The target was prefoldin subunit 2 from Phaffomycetaceae.

Target sequence: MSQQYTEVLQVKYNQYQSTINEINAKITQLKTDEEEHKIVLETLNKTPNERKCFRMVGGALIEKNVGETIPVLDVKLSNITKTVQSLTQELKKVIEEFENWKKEKHIKIIKQ

Starting minibinder sequence: SPSEERLRRLAEDFAELAREIRRHLRRGRTPAGRARIRERQERILARILEAFRRDPALAPRLRRMLREFMASLTPEERRTARSIFPELRLLLI

This is the structural model for those sequences.
């Protein structure tokens, strides 16, 4: 192998690893957000609908009530759940591509 | 400056809230402990709203302070704060 070819393989190896790590980190963050939305919704569902709620969105402070906030959080929770599912599928795909690429190029993992 | 003073008072409130939550969990979950935690969170919310009203440019810093505070708590401590007064956490959601 030429030095240039070996360097290309190393760059692509590092790119795969970086992508996998980033997807995993995002999934972890989203699962935390998912749990937090669930807990808040559980409490709000036991709270009178007319109680005031405040949210900071895009540098603005928005005043609503519990009854108006619950549907908004339900939608956000649904979107978080869908994104976790999508990223989990993408993670599986990227891992499979990485394993196939390593097998095709006969790459051995160097331990440090 | 008045804005920096409000942020300092908020930082002190957050520190005291953390101590109140930890005391509550350590000494049993009494109604008095729950009430103190609720009252502290209500005060923090009111101060955040006032700081934002006086200086809307503080919004990213106020949001960061609350996020960093929540991150400093254990999962059990966060659940306790949310179950007592979810309105504070809603600012981040």

All structures and binding outcomes described here were predicted by computer rather than measured.

## Variant 1: L91Y

The substitution L91Y, in binder helix 5, was predicted to be deleterious. The leucine had rested against target strand residues F54, R55 and M56, with a backbone-to-backbone hydrogen bond to M56. With tyrosine, the binder could not be placed reliably, perhaps because the large, polar-tipped ring fitted poorly beside the strand. The starting design remained the parent sequence, meaning the best design so far and the basis of the next variant.

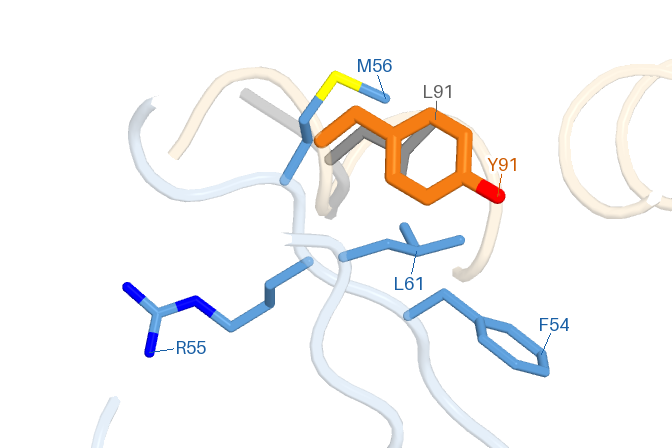
Binder substitution L91Y, with the old side chain in gray, the new one in orange, and target residues F54, R55, M56 and L61 in blue. The close-ups each come from a single predicted structure, whose polar contacts are dashed; the discussion ignores those that don't recur across predictions.

## Variant 2: L91P

L91P also came out behind the parent sequence in the prediction, and gave no dependable binding arrangement. Proline lacks an amide hydrogen and restricts backbone geometry, so it may have distorted helix 5 just where the binder's main chain paired with that of target M56.

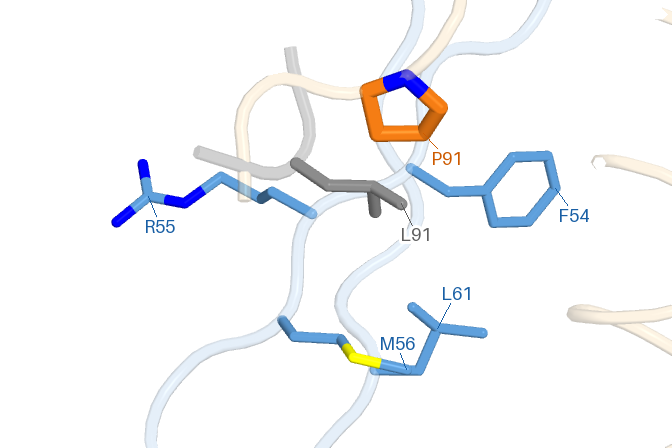
Binder substitution L91P beside target F54, R55, M56 and L61.

## Variant 3: L90W

Predicted affinity decreased with L90W, at the neighboring position in helix 5. The leucine had sat among target helix residues V40, L44, T69 and L73 and strand residue C53. The tryptophan complex was too uncertain to interpret, but a rigid double ring was plausibly too bulky for this largely nonpolar pocket.

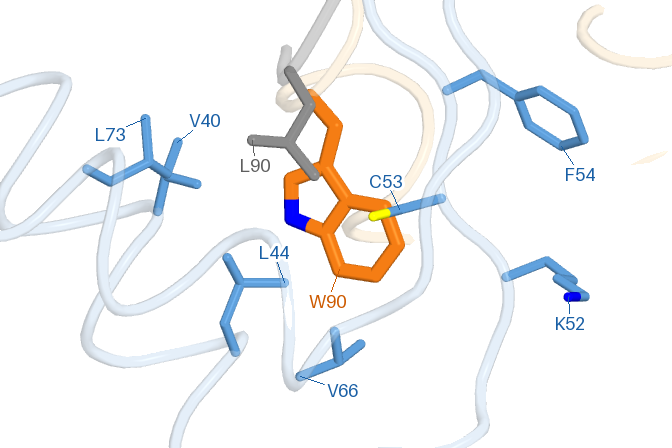
Binder substitution L90W amid target residues including V40, L44, C53 and L73.

## Variant 4: F52S

F52S, in binder helix 2, was predicted to be neutral. Phenylalanine had covered target G59, A60 and L61, whereas serine only grazed L61. Binder L91 also shifted its packing from target M56 to L61. The aromatic ring appeared dispensable despite its contacts. A tie did not displace the parent sequence, so F52 stayed.

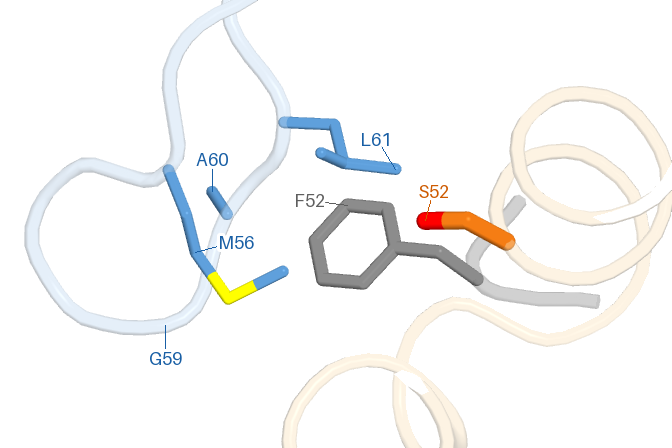
Binder substitution F52S with target M56, G59, A60 and L61.

## Variant 5: L91I

Back in helix 5, L91I was predicted to be harmless, though it brought no gain and was not kept. Isoleucine preserved the backbone hydrogen bond and packing with target M56, and touched L61 in place of F54 and R55. Elsewhere, binder A59 reached target M56, binder R82 reached target V40, and binder L49 lost target L61. An aliphatic side chain of the same size seemed able to repack while leaving the backbone pairing intact.

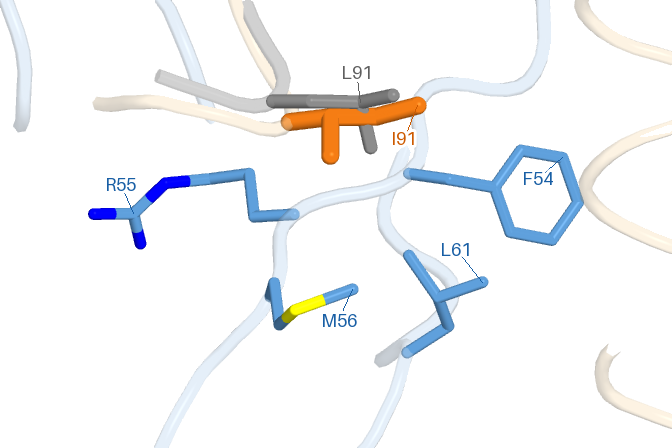
Binder substitution L91I alongside target F54, R55, M56 and L61.

## Variant 6: F52M

F52M came out level with the parent sequence in the prediction and was set aside. Methionine retained the contacts from binder helix 2 to target A60 and L61, and exchanged G59 for M56. A flexible nonpolar chain apparently served this patch as well as the ring had.

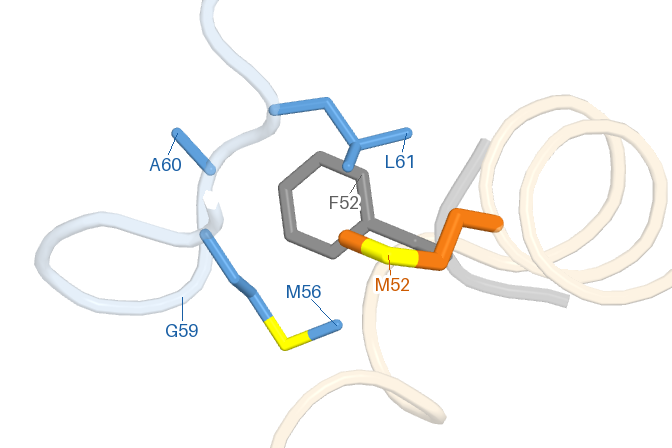
Binder substitution F52M near target M56, G59, A60 and L61.

## Variant 7: L90F

The helix 5 substitution L90F was predicted to be harmful. Leucine had nestled among target V40, L44, C53, T69 and L73, but no trustworthy complex emerged with phenylalanine. Both aromatic replacements had now fallen behind, suggesting that the pocket suited a compact, branched side chain better than a flat ring. L90 was retained.

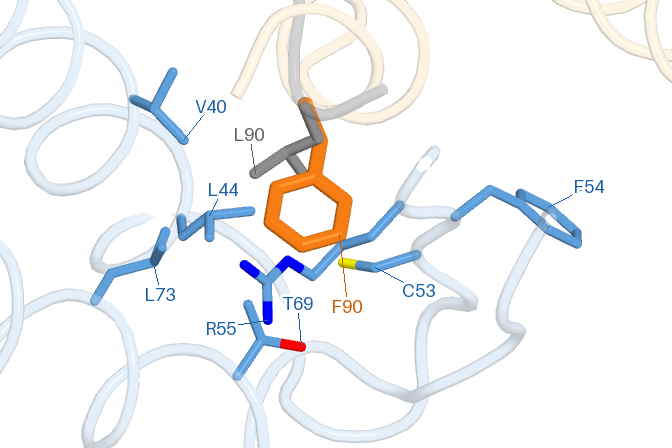
Binder substitution L90F among target residues including V40, L44, C53, T69 and L73.

## Variant 8: F52A

With F52A, predicted affinity was essentially unchanged, and the parent sequence stood. Alanine still touched target L61 but no longer reached G59 or A60, and binder L91 lost its packing against target M56. Since serine, methionine and alanine had all been tolerated, the side chain at binder position 52 probably contributed little.

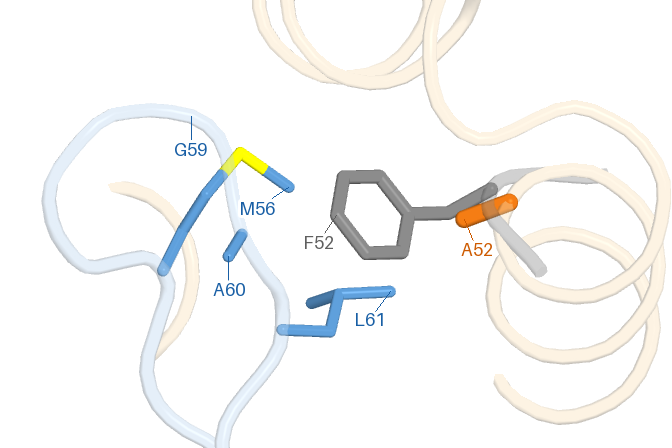
Binder substitution F52A shown with target M56, G59, A60 and L61.

## Variant 9: Q41I

Q41I, in binder helix 2, was predicted to be deleterious and was discarded. The glutamine had made no persistent contact with the target, and the variant's placement was uncertain, so contacts did not explain the result. One possibility was that the nonpolar, beta-branched isoleucine disturbed the binder's own fold.

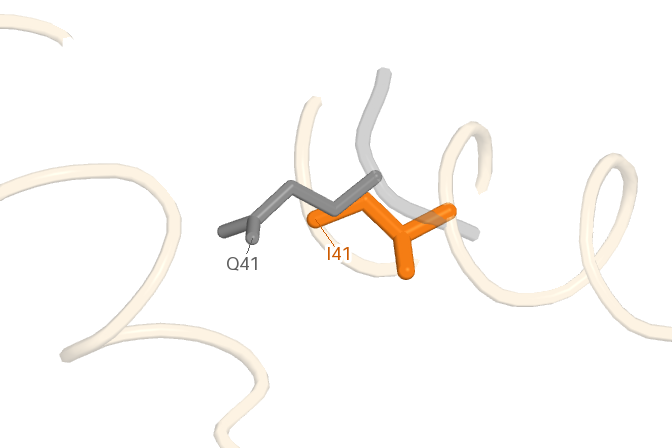
Binder substitution Q41I, with no target residue near enough to be drawn.

## Variant 10: P75R

Predicted affinity increased with P75R, in binder helix 4. Proline had made no lasting contact, whereas arginine formed a salt bridge with E35 on a target helix. Binder R78 also gained a salt bridge with target E36, binder R82 moved its packing from target I39 to V40, and binder I93 settled against target K76.

A long, positive side chain was a natural match for these acidic residues, although removing proline may also have helped the helix adjust. This variant became the parent sequence.

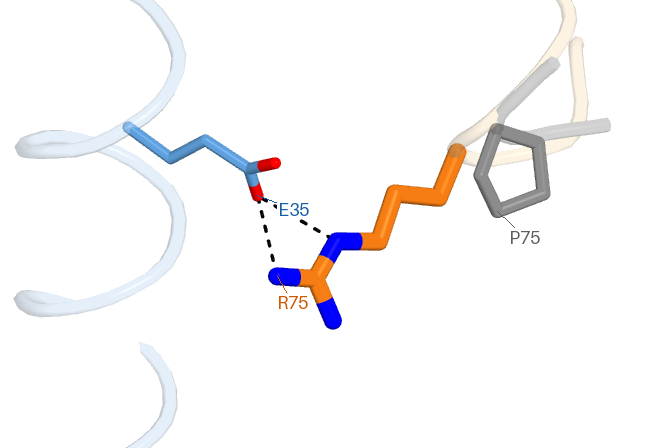
Binder substitution P75R and target E35.

## Variant 11: E87D

E87D, in binder helix 5, came out far ahead in the prediction. Glutamate and aspartate both formed a salt bridge with target loop residue R51, and the variant added a hydrogen bond from the backbone of binder R82 to target T43.

Aspartate carries the same charge on a chain one carbon shorter, which may have held the bridge more firmly or let the binder sit closer. The modest change in contacts did not fully explain so large an effect. E87D joined P75R in the parent sequence.

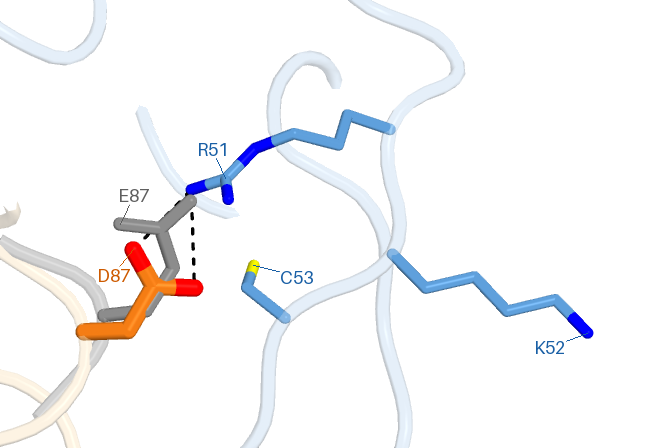
Binder substitution E87D beside target R51, K52 and C53.

## Variant 12: I93M

I93M, in the loop at the binder's C terminus, was predicted to be beneficial. In the current parent sequence, isoleucine lay against only target H37. Methionine reached target E36, H37, V40 and L73, and its backbone formed hydrogen bonds to target R55 and K76. A backbone hydrogen bond from binder S83 to target T43 was lost.

The longer, unbranched chain probably fitted the surface between the target's helices more fully. I93M was carried forward.

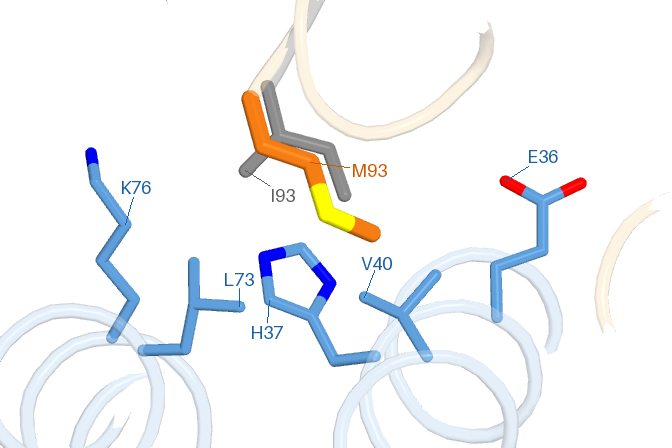
Binder substitution I93M with target E36, H37, V40, L73 and K76.

## Variant 13: L49P

L49P lowered predicted affinity and was not adopted. Proline touched target F54 and L61 just as leucine had, so the contacts offered no explanation. Because the position lay within binder helix 2, the cost may have come from proline interrupting the helix's hydrogen bonding.

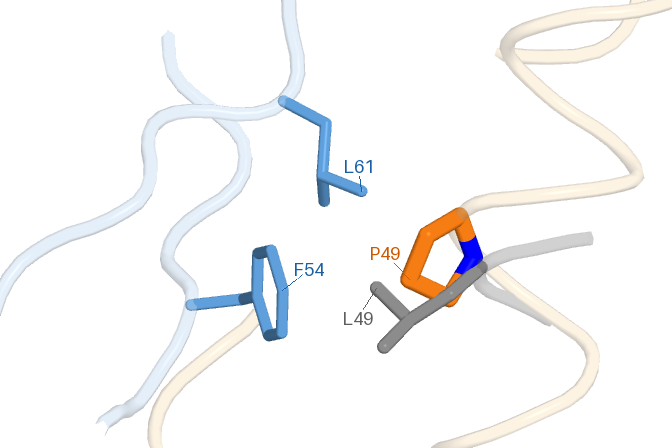
Binder substitution L49P next to target F54 and L61.

## Variant 14: A59I

In binder helix 3, A59I was predicted to be neutral. Alanine had touched only target G59, while isoleucine also reached M56 and L61. Meanwhile, binder R63 moved its hydrogen bond from the backbone of target M56 to that of G58, and binder R79 lost a salt bridge with target E35. These rearrangements may have offset the added nonpolar packing. The parent sequence kept alanine.

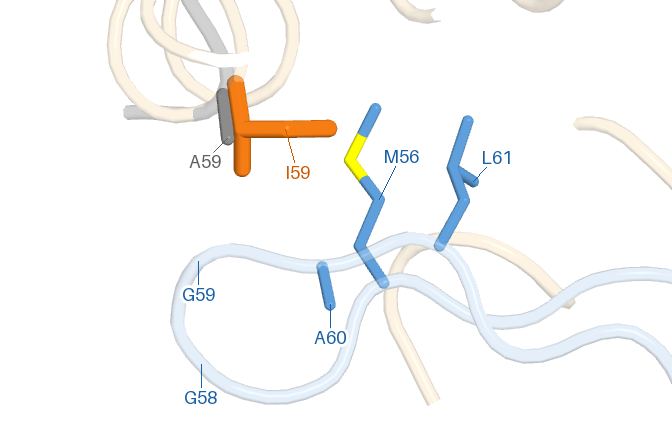
Binder substitution A59I near target M56, G58, G59, A60 and L61.

## Variant 15: L91P in a new background

Made again, now alongside P75R, E87D and I93M, L91P was predicted to be strongly deleterious. Leucine had still lain along target F54, R55 and M56, its backbone paired with M56, and proline again left the binding arrangement unresolved. The gains elsewhere apparently could not compensate for disturbing this backbone, and L91 stayed.

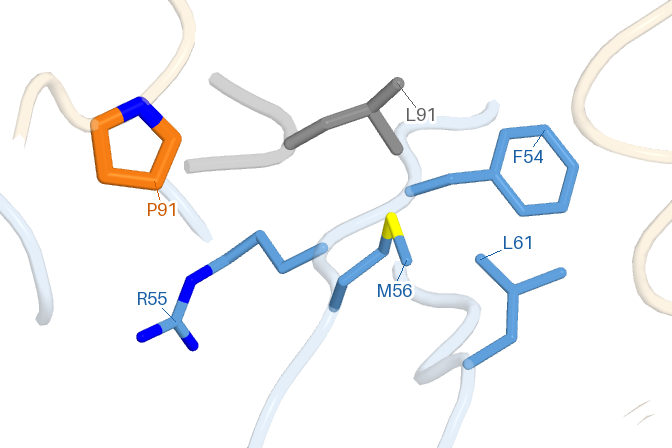
The L91P variant laid onto the earlier design's pose, with target F54, R55, M56 and L61.

## Variant 16: R82Y

R82Y, in binder helix 4, was predicted to be helpful. Arginine had packed against target E36 and V40, formed a salt bridge with E36, and made a hydrogen bond to T43 through its backbone. Tyrosine kept only the E36 packing and the T43 bond, and binder M93 also lost contact with target E36.

These losses did not account for the gain. Binder R78 and R89 also paired with target E36, so the bridge from R82 may have been redundant, and tyrosine may have eased the crowding of positive charges. R82Y entered the parent sequence.

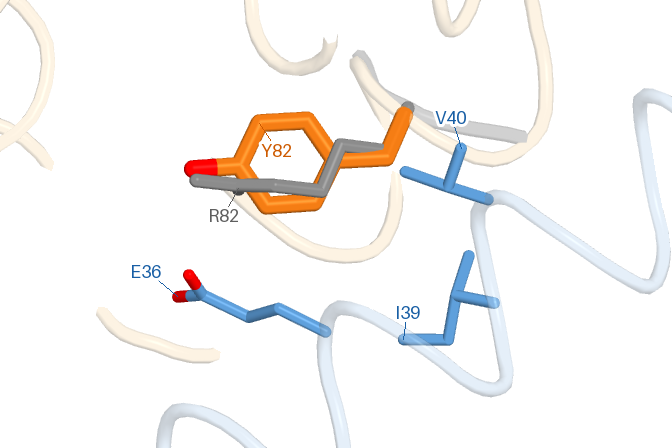
Binder substitution R82Y alongside target E36, I39 and V40.

## Variant 17: L91M

L91M came out even with the parent sequence in the prediction and was not retained. Methionine preserved the packing of helix 5 against target F54 and M56 and the backbone pairing with M56, losing only R55. As with isoleucine, a nonpolar side chain without a ring seemed sufficient here.

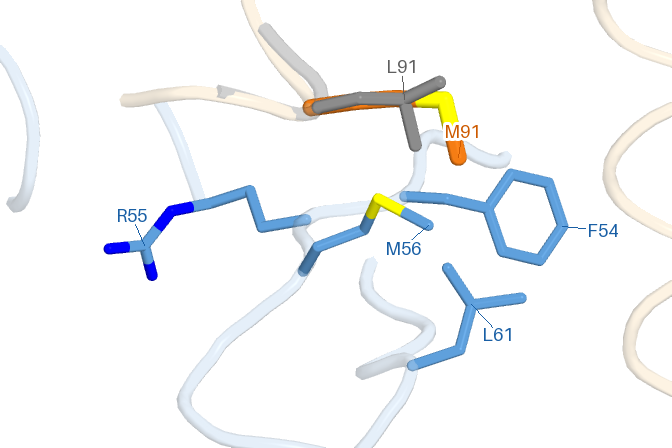
Binder substitution L91M beside target F54, R55, M56 and L61.

## Variant 18: R63K

Predicted affinity stayed about the same with R63K, in binder helix 3. Like arginine, lysine donated a hydrogen bond to the backbone of target M56. It also packed against that residue, as did binder F52. Either long, basic side chain appeared able to fill the role, and the parent sequence was left unchanged.

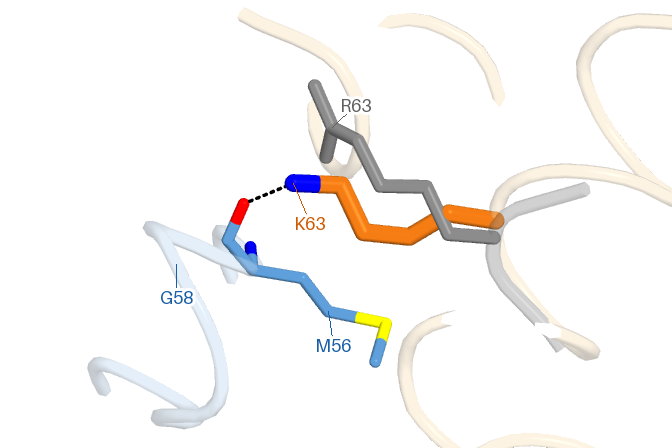
Binder substitution R63K with target M56 and G58.

## The resulting design

The best design overall carried P75R, R82Y, E87D and I93M. It came out far ahead of the starting sequence in the prediction, and its interface was modelled with confidence.

Final sequence: SPSEERLRRLAEDFAELAREIRRHLRRGRTPAGRARIRERQERILARILEAFRRDPALAPRLRRMLREFMASLTREERRTAYSIFPDLRLLLM

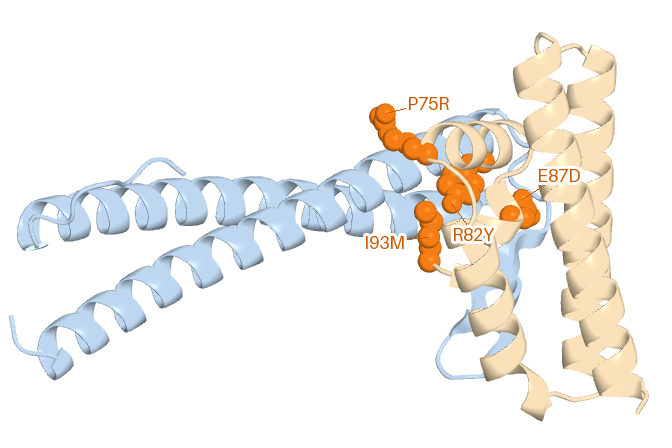
The whole final complex, with the target in pale blue, the binder in pale orange, and side chains that differ from the start as orange spheres.

## What the target wanted from a binder

The predictions favored a nonpolar center on binder helix 5. Leucine suited position 90, which finally lay against target C53, R55, T69 and L73. Binder position 91 accepted leucine, isoleucine or methionine, each preserving the backbone hydrogen bond with target M56. At binder position 93, methionine was preferred to isoleucine and extended the packing across target H37, V40 and L73.

Around this center, the predictions favored complementary charges. Binder R75 and R79 paired with target E35, and binder R78 and R89 with target E36. Opposite target R51, length mattered too, with aspartate strongly preferred to glutamate at binder position 87. Not every salt bridge was worth keeping, since tyrosine came out ahead of arginine at binder position 82.

Binder positions 52, 59 and 63 tolerated the substitutions tried, with no predicted gain even when contacts were added. The changes to avoid, according to the predictions, were aromatic rings at binder positions 90 and 91, proline at helical positions 49 and 91, and isoleucine at position 41, despite that glutamine's lack of persistent contact with the target.